A glutamate on one of the target's strands offers a binder a negative charge and a place to make hydrogen bonds. The target is an N-acetyltransferase domain-containing protein from Aspergillus, possibly just one domain of it, and the binder is a nanobody of 114 residues.

Target sequence: MGFEIKPAAPGDGAELADVFLESFSDEFNQKLWPRTPDVRSFWAEKFNASIEQRGATSFIVKIEALNSESQPVIAAFAKWKLYSGDARPEEQETKDMTAWPESCDADLCDRFFGRLEKERVNAMGNRPHYYLDMLGTRPEFNGRGLASKLLQWGLSRADEKKVMTFLVSTPQGKRLYERYGFETLAENEAVPGYSMASMVRPAPV

Starting nanobody: QVQLQESGGGLVQAGGSLRLSCAASGSDGTLNSMGWYRQAPGKQREFVAISIGGNIIEAGSVKGRFTISRDNAKNTVYLQMNSLEPEDTAVYYCNVFENGKRYWGQGTQVTVSA

Structure prediction before any mutation:
Amino acid sequence: MGFEIKPAAPGDGAELADVFLESFSDEFNQKLWPRTPDVRSFWAEKFNASIEQRGATSFIVKIEALNSESQPVIAAFAKWKLYSGDARPEEQETKDMTAWPESCDADLCDRFFGRLEKERVNAMGNRPHYYLDMLGTRPEFNGRGLASKLLQWGLSRADEKKVMTFLVSTPQGKRLYERYGFETLAENEAVPGYSMASMVRPAPV
Amino acid sequence: QVQLQESGGGLVQAGGSLRLSCAASGSDGTLNSMGWYRQAPGKQREFVAISIGGNIIEAGSVKGRFTISRDNAKNTVYLQMNSLEPEDTAVYYCNVFENGKRYWGQGTQVTVSA
Repeated sequence: MGFEIKPAAPGDGAELADVFLESFSDEFNQKLWPRTPDVRSFWAEKFNASIEQRGATSFIVKIEALNSESQPVIAAFAKWKLYSGDARPEEQETKDMTAWPESCDADLCDRFFGRLEKERVNAMGNRPHYYLDMLGTRPEFNGRGLASKLLQWGLSRADEKKVMTFLVSTPQGKRLYERYGFETLAENEAVPGYSMASMVRPAPV
Repeated sequence: QVQLQESGGGLVQAGGSLRLSCAASGSDGTLNSMGWYRQAPGKQREFVAISIGGNIIEAGSVKGRFTISRDNAKNTVYLQMNSLEPEDTAVYYCNVFENGKRYWGQGTQVTVSA
């Protein structure tokens, strides 16, 4: 059975939250995202909102497969954003007074995402670029090329538009991105022992 | 094994200009990326400018003031720094990436006085 890339569908948010939390399961990510019902609901809601916006500049794509119990599941997903000089991505929404789940350390979350945005703006500025926001594979589907397919989905579009691609890699993802032409601009420790890398891939000339 | 030699650092008054150079030797081909980083006292090393795959990226803090350029025949990268501010004071490092490995120069001091 082949692995086909599909757009995320309405209602996928809860399952995408499960894939996200399973994919990012090291000590740092468990600290950032406690495994609680409010964190799961938060991400389910965020993913559903992104799917419903249906923009030309924000994309969630998935790969479905049969699990070990022969049940169809979302095996992997990616969230891509296209930044252009004409418009912001659809998910730049007006902030409200409550942004993070109660079980999260709000200061940690604010610093983490604030740093990600600062690093992107510092590297890319107003330059048009694709941004890989998330790339997650359920552990039971690791080693089958799913992450590579989801990565190539966005990179082929970046090449077509002749724009650069930016991302901030976990330690585990860095080798994959290097294989696809990304180069590290900076490494910063989110916590001691957990180094994240801002990476860019050049546009075709 | 790539070896890097920076030059052009020094002391300059605010508003002034400097041009940094970095010559790469020990490579038997054209380097895909060459760039500049800096480290101010008490701060982490930060990206300044890079030339990669025919593309140029300049950090937001220096965009419009600093310009990176290359002479591929000499495997040399330059950083033209204009409108220097005291906040630009740092050790500036040349960097190249070749064959999955990153190489660093020894650094050159740039000091911008008020």

Residues are numbered sequentially along each chain, with no antibody numbering scheme. Every structure and outcome here comes from computational prediction, and none from an experiment.

The glutamate is target E183. At the start it meets binder S33 in CDR1, I52 in CDR2, and F97 and R102 in CDR3. Nearby, binder Y37, F47 and I50 gather around target L185. CDR2 also lies across target A123, M164, V200 and P202, while binder G60 hydrogen-bonds to target N122. Each mutant is made from the working design, the best so far, and compared with it. Edited positions are always the binder's.

## Mutant 1: position 102

The edit is R to Q at position 102. The arginine forms a salt bridge with target E183 and a hydrogen bond to the backbone of T184. Carrying this edit, the binder is predicted to interact far more weakly than the working design, which stays.

The mutant cannot be placed reliably on the target. Glutamine can donate hydrogen bonds but has no charge, so losing the salt bridge is the likely cause.

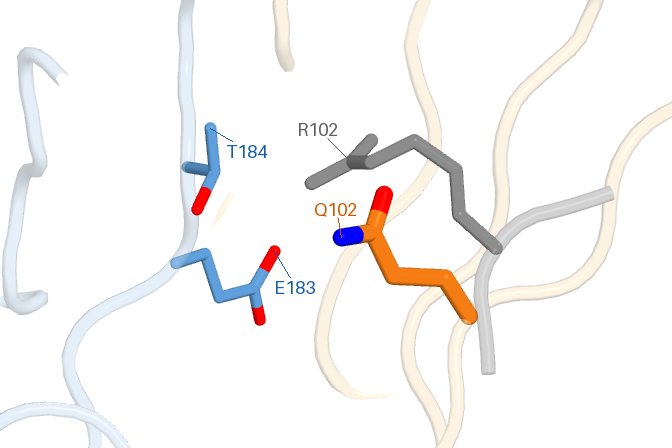
R to Q at position 102 beside target E183 and T184, with the old side chain gray, the new one orange and target residues blue. Only one of the repeated predictions is pictured each time, with dashes for its possible hydrogen bonds; the text goes by what most predictions agree on, which may be fewer bonds.

## Mutant 2: positions 54 and 58

Two CDR2 edits come together: G to L at position 54, which grazes target V205, and E to H at position 58, which grazes target N122. When they are introduced, predicted binding is greatly weakened, and neither is kept.

No trustworthy binding arrangement emerges. Leucine may crowd a loop shaped around glycine, but the effects of the two edits cannot be separated.

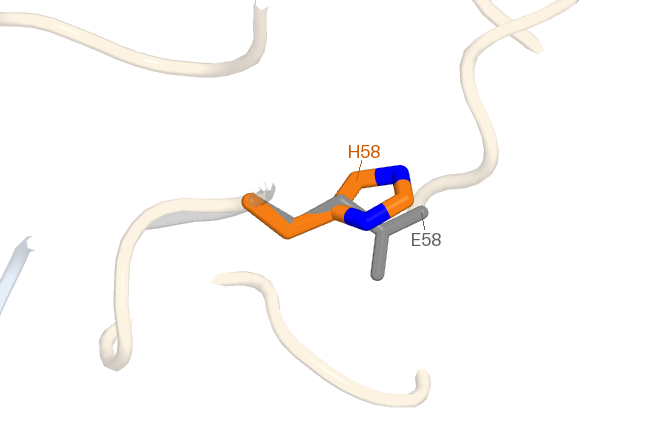
E to H at position 58, with the mutant laid onto the earlier design's pose and no target residue near enough to draw.

## Mutant 3: position 57

The edit is I to L at position 57, where isoleucine rests against target A123, M164 and V200. It is expected to raise affinity, and L57 joins the working design.

Leucine keeps M164 and V200, gives up A123, and reaches M124 and R127. It branches one carbon farther from the backbone than isoleucine, which probably suits the shape of this largely nonpolar patch.

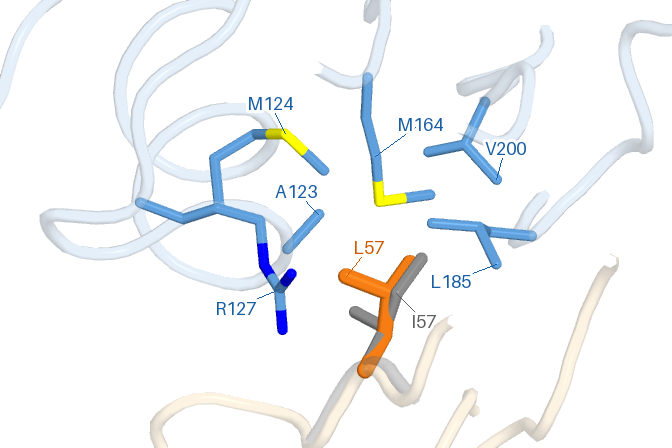
I to L at position 57 among target A123, M124, R127, M164, L185 and V200.

## Mutant 4: positions 33 and 55

The edits are S to N at position 33 and N to T at position 55. The serine hydrogen-bonds to target E183. The asparagine lies against target M164, P202 and A203 and hydrogen-bonds to the A203 backbone. Due to this pair, the modelled interaction is severely undermined, and the working design stands.

The mutant's placement is too uncertain to read contacts from. Both edits change the reach of a hydrogen-bonding side chain, and either could be responsible.

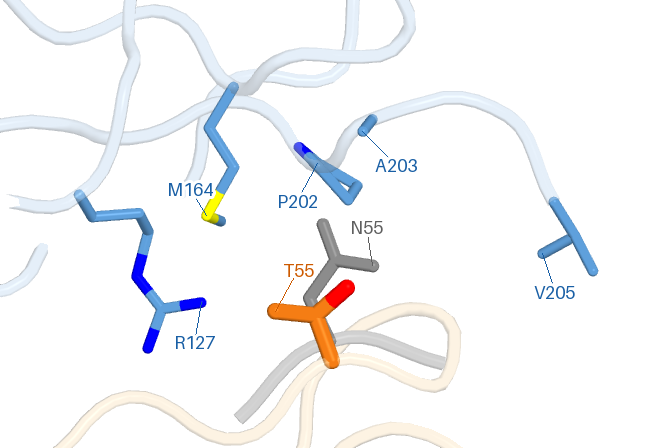
N to T at position 55 near target R127, M164, P202, A203 and V205.

## Mutant 5: position 100

The edit is G to R at position 100, a CDR3 site with no consistent contact to the target. This mutant is predicted to associate more readily than the working design and replaces it.

The arginine makes no lasting contact either, so the contacts do not explain the gain. Replacing glycine may restrict the loop's flexibility.

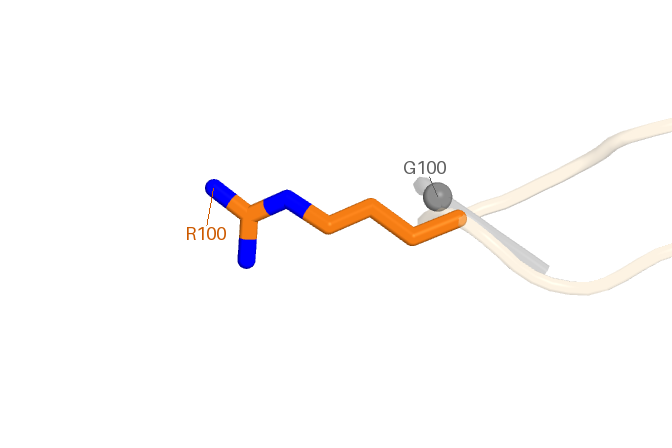
G to R at position 100, with no target residue close enough to show.

## Mutant 6: position 56

The edit is I to L at position 56, whose backbone hydrogen-bonds to target R127. The mutant is predicted to keep about the affinity of the working design and is not adopted.

The backbone bond persists, as we might expect of a bond that does not use the side chain. Binder S61 gains a backbone hydrogen bond to target N122, while binder L57 loses M124, so that contact alone seems dispensable.

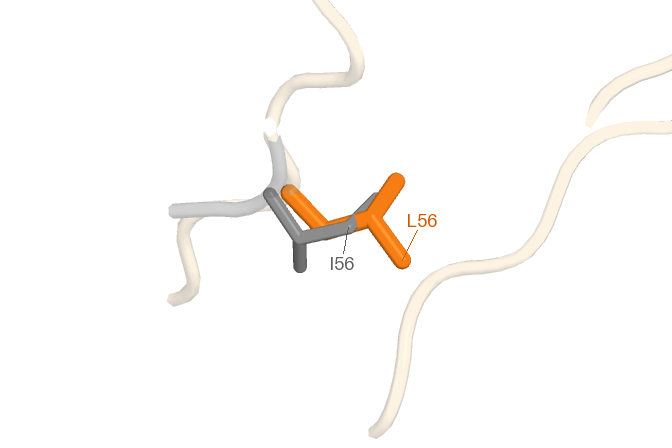
I to L at position 56, with no target residue within drawing range.

## Mutant 7: positions 59 and 102

Here A to N at position 59 accompanies R to H at position 102. The alanine brushes target N122, and the arginine holds target E183 and the T184 backbone. Carrying both edits, the binder forms a weaker predicted interaction, so they are dropped.

N59 still only brushes N122. H102 touches E183 and keeps the T184 bond, but makes no salt bridge. Framework contacts rearrange, with binder I50 leaving target L185. Histidine is shorter and mostly neutral, which fits a need for charge here, although N59 may contribute.

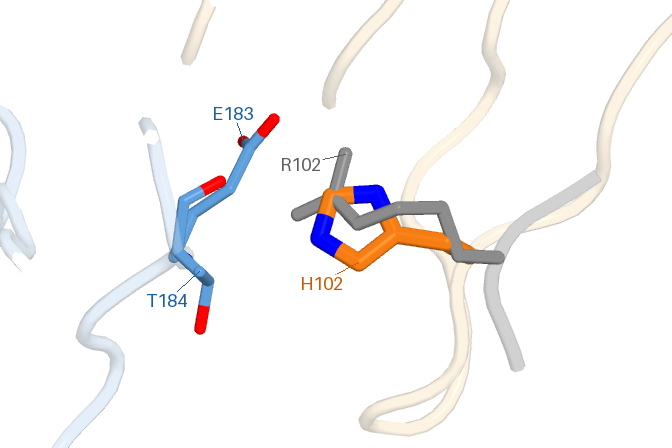
R to H at position 102 beside target E183 and T184.

## Mutant 8: positions 56 and 58

The edits are I to L at position 56 and E to D at position 58. The isoleucine's backbone bonds to target R127, and the glutamate skims target N122 and A123. When both are introduced, computed binding is essentially unchanged, and the working design stays.

D58 forms a salt bridge with R127, but the backbone bond from position 56 disappears and binder L57 loses M124. The new bridge may simply replace what is lost.

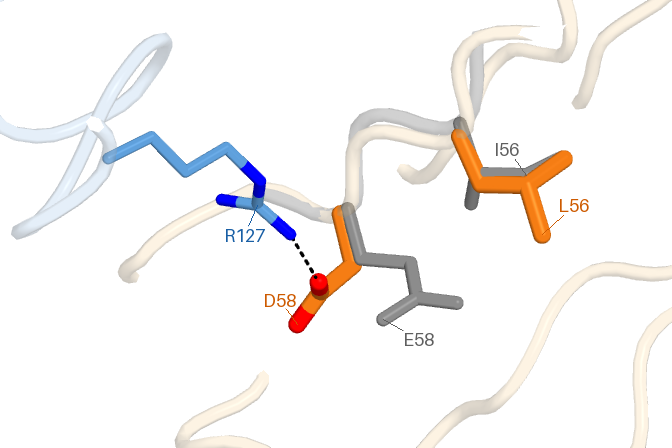
E to D at position 58 and I to L at position 56, with target R127.

## Mutant 9: positions 58 and 102

This mutant pairs E to D at position 58, on the fringe of target N122 and A123, with R to K at position 102, the salt-bridge partner of target E183. The edits are expected to leave affinity intact and are not carried forward.

D58 only brushes the target this time. K102 retains the salt bridge and the T184 backbone bond, which suggests that a positive charge on a long side chain matters more than arginine itself.

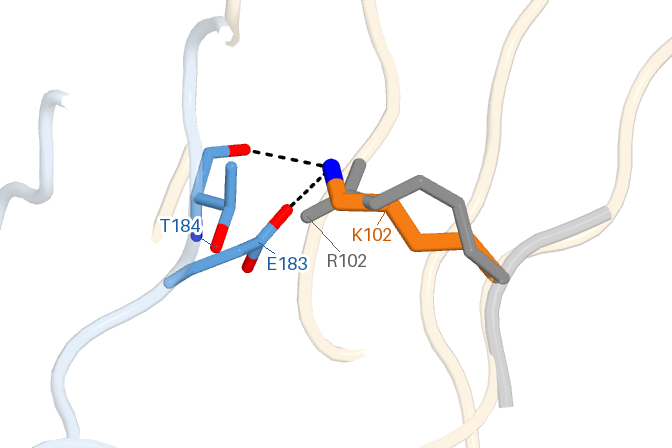
R to K at position 102 next to target E183 and T184.

## Mutant 10: positions 56 and 97

The edits are I to E at position 56, whose backbone bonds to target R127, and F to Y at position 97, whose ring leans on target E183. With these edits, the modelled interaction is undisturbed, and the working design remains.

E56 keeps the backbone bond despite its very different side chain. Y97 leans on E183 as phenylalanine does, and its hydroxyl finds no hydrogen bond with the target.

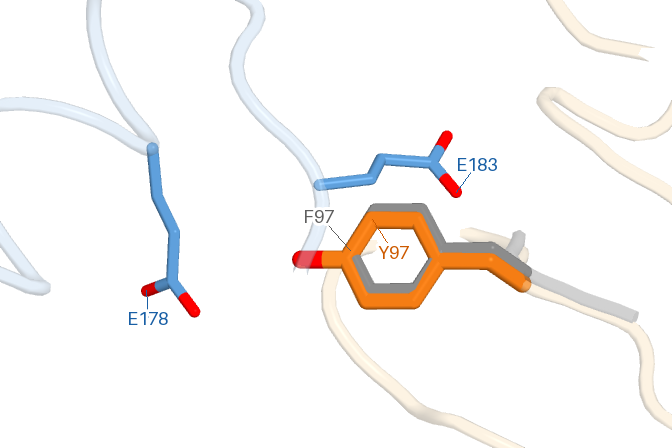
F to Y at position 97 near target E178 and E183.

## Mutant 11: position 53

The edit is G to A at position 53, which lightly touches target P202, A203 and V205. The mutant is predicted to associate less readily than the working design and is set aside.

The added methyl presses against P202, while binder N55 loses its close fit against A203. Even a small side chain may displace this loop, so a new contact need not be a gain.

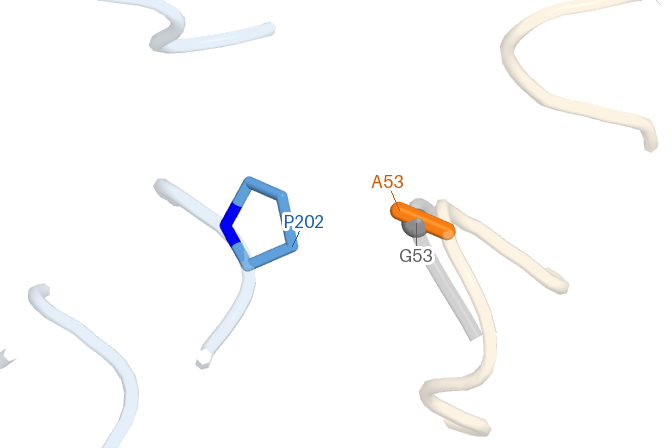
G to A at position 53 beside target P202.

## Mutant 12: positions 52 and 102

The edits are I to L at position 52, which sits against target E183 and P202, and R to Q at position 102, which pairs with E183 and the T184 backbone. This mutant is predicted to lose much affinity and is discarded.

L52 keeps both neighbours and Q102 keeps the backbone bond, but the salt bridge is gone. Since the glutamine edit alone causes a large predicted loss, the missing charge is the likeliest reason.

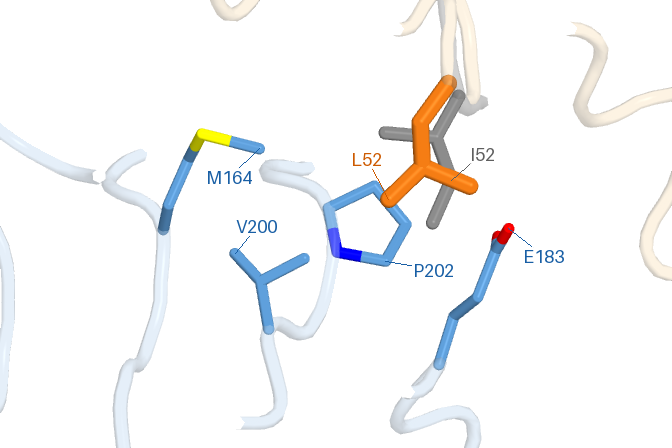
I to L at position 52 among target M164, E183, V200 and P202.

## Mutant 13: positions 97 and 102

The edits are F to N at position 97 and R to K at position 102. The ring rests on target E183, and the arginine bonds to E183 and the T184 backbone. Carrying both, the binder forms a stronger predicted interaction and becomes the working design.

N97 stays against E183 and also hydrogen-bonds to it. K102 keeps the salt bridge without the T184 bond, and binder R100 now touches target E178. An amide plausibly suits a carboxylate better than a ring does, but this mutant cannot divide the credit.

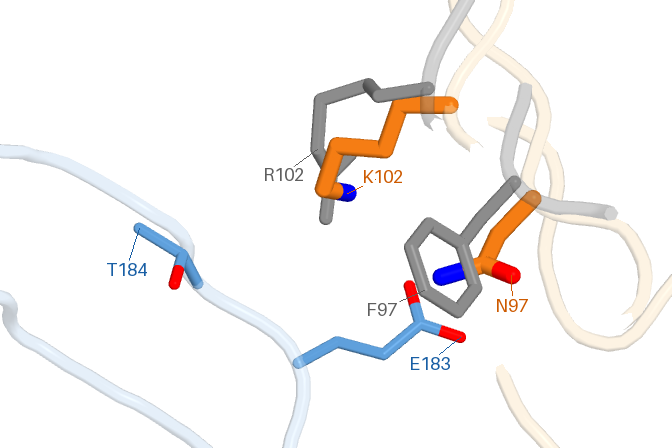
F to N at position 97 and R to K at position 102, with target E183 and T184.

## Mutant 14: position 100

The edit is R to L at position 100, where arginine lies against target E178. When it is introduced, predicted binding is essentially unchanged, so R100 stays.

Leucine touches E178 too, and binder K102 picks up the T184 backbone bond. Positive charge appears unnecessary at position 100, despite the acidic neighbour.

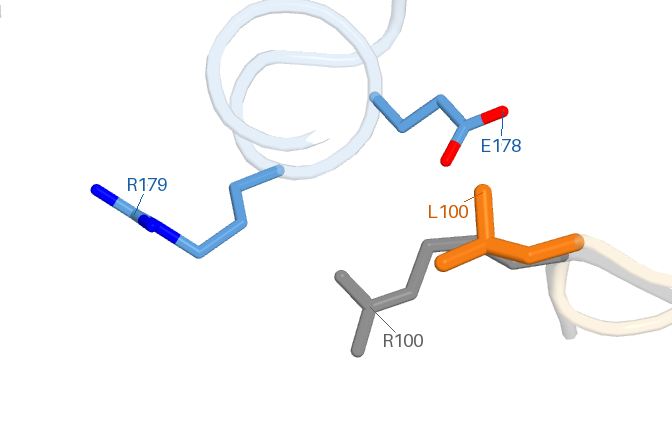
R to L at position 100 near target E178 and R179.

## Mutant 15: position 97

The edit is N to Y at position 97, where asparagine touches and hydrogen-bonds to target E183. It is expected to lower affinity, and N97 is retained.

Tyrosine touches E183 without the hydrogen bond. Binder L57 also loses target M124, and R100 loses E178. With K102 held constant, this comparison supports a contribution from asparagine itself, probably through its bond to the glutamate.

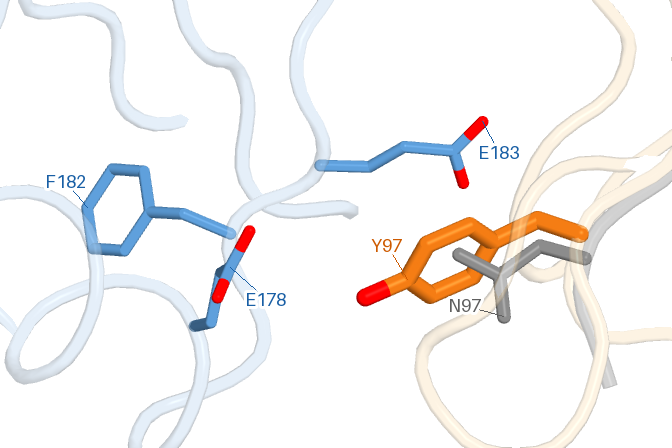
N to Y at position 97 with target E178, F182 and E183.

## Mutant 16: position 97

The edit is N to P at position 97, replacing the same hydrogen-bond partner of target E183. Due to this edit, the computed interaction is undermined, and the working design is kept.

Proline touches E183 but cannot donate a hydrogen bond. Binder S33 and K102 also lose their bonds to E183, and R100 leaves E178. Proline's constrained backbone may disturb the whole arrangement around the glutamate.

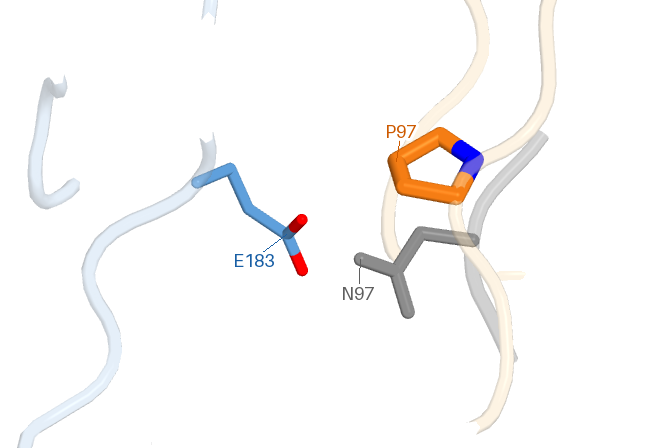
N to P at position 97 beside target E183.

## Mutant 17: position 100

The edit is R to Q at position 100, the arginine that touches target E178. The mutant is predicted to associate about as readily as the working design, which is unchanged.

Glutamine hydrogen-bonds to the E178 backbone. Charged, nonpolar and neutral polar side chains fare alike here, so the earlier gain may come from replacing glycine.

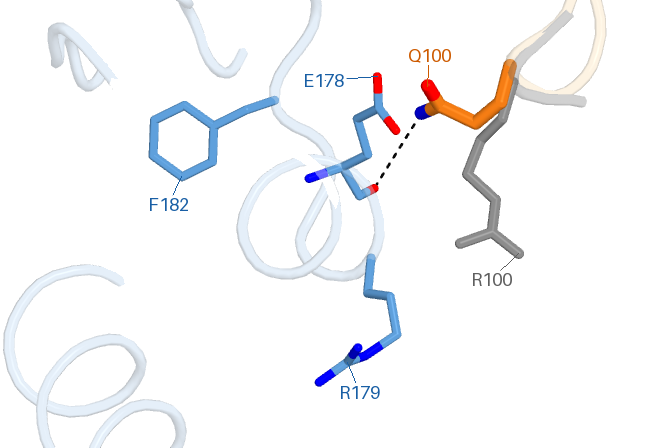
R to Q at position 100 near target E178, R179 and F182.

## Mutant 18: position 55

The edit is N to Y at position 55. The asparagine nestles against target M164, P202 and A203 and bonds to the A203 backbone. This mutant is predicted to lose affinity and is not kept.

Tyrosine retains M164 and P202 but trades A203 for a hydrogen bond to the backbone of target K162. Contacts of binder L57 and R100 also shift. The ring probably fits this spot less well than the compact amide.

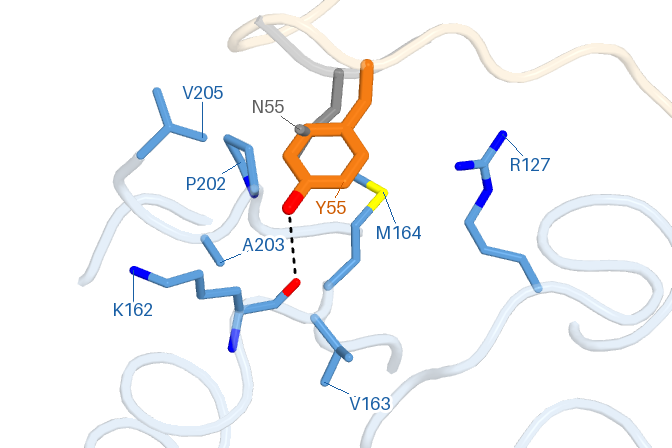
N to Y at position 55 among target R127, K162, V163, M164, P202, A203 and V205.

## What the predictions favor

The best design comes from mutant 13 and carries I to L at position 57, F to N at position 97, G to R at position 100 and R to K at position 102. Its interface is modelled with confidence, and its predicted binding is far better than that of the starting nanobody.

Final nanobody: QVQLQESGGGLVQAGGSLRLSCAASGSDGTLNSMGWYRQAPGKQREFVAISIGGNILEAGSVKGRFTISRDNAKNTVYLQMNSLEPEDTAVYYCNVNENRKKYWGQGTQVTVSA

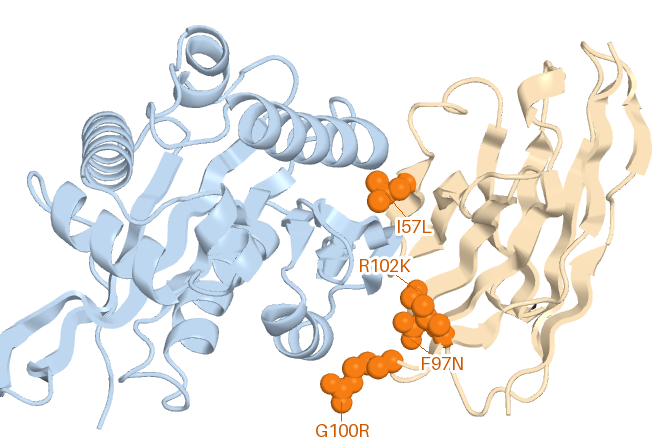
The whole final complex, with the target pale blue, the binder pale orange and side chains that differ from the start as orange spheres.

Above all, the predictions favor a positive charge and hydrogen-bond donors around target E183: lysine or arginine at binder position 102, asparagine at 97 and the retained serine at 33. In CDR2 they favor leucine at 57 against target M164 and V200, and asparagine at 55 bonding to the A203 backbone. Binder Y37, F47 and I50 cover target L185 and G60 bonds to N122, though no mutant tests these positions.

Position 56 contributes through its backbone and tolerates varied side chains, and position 100 accepts arginine, leucine or glutamine. The predictions argue against glutamine or histidine at 102, an aromatic ring or proline at 97, tyrosine at 55, and replacing the glycine at 53 or restoring the one at 100.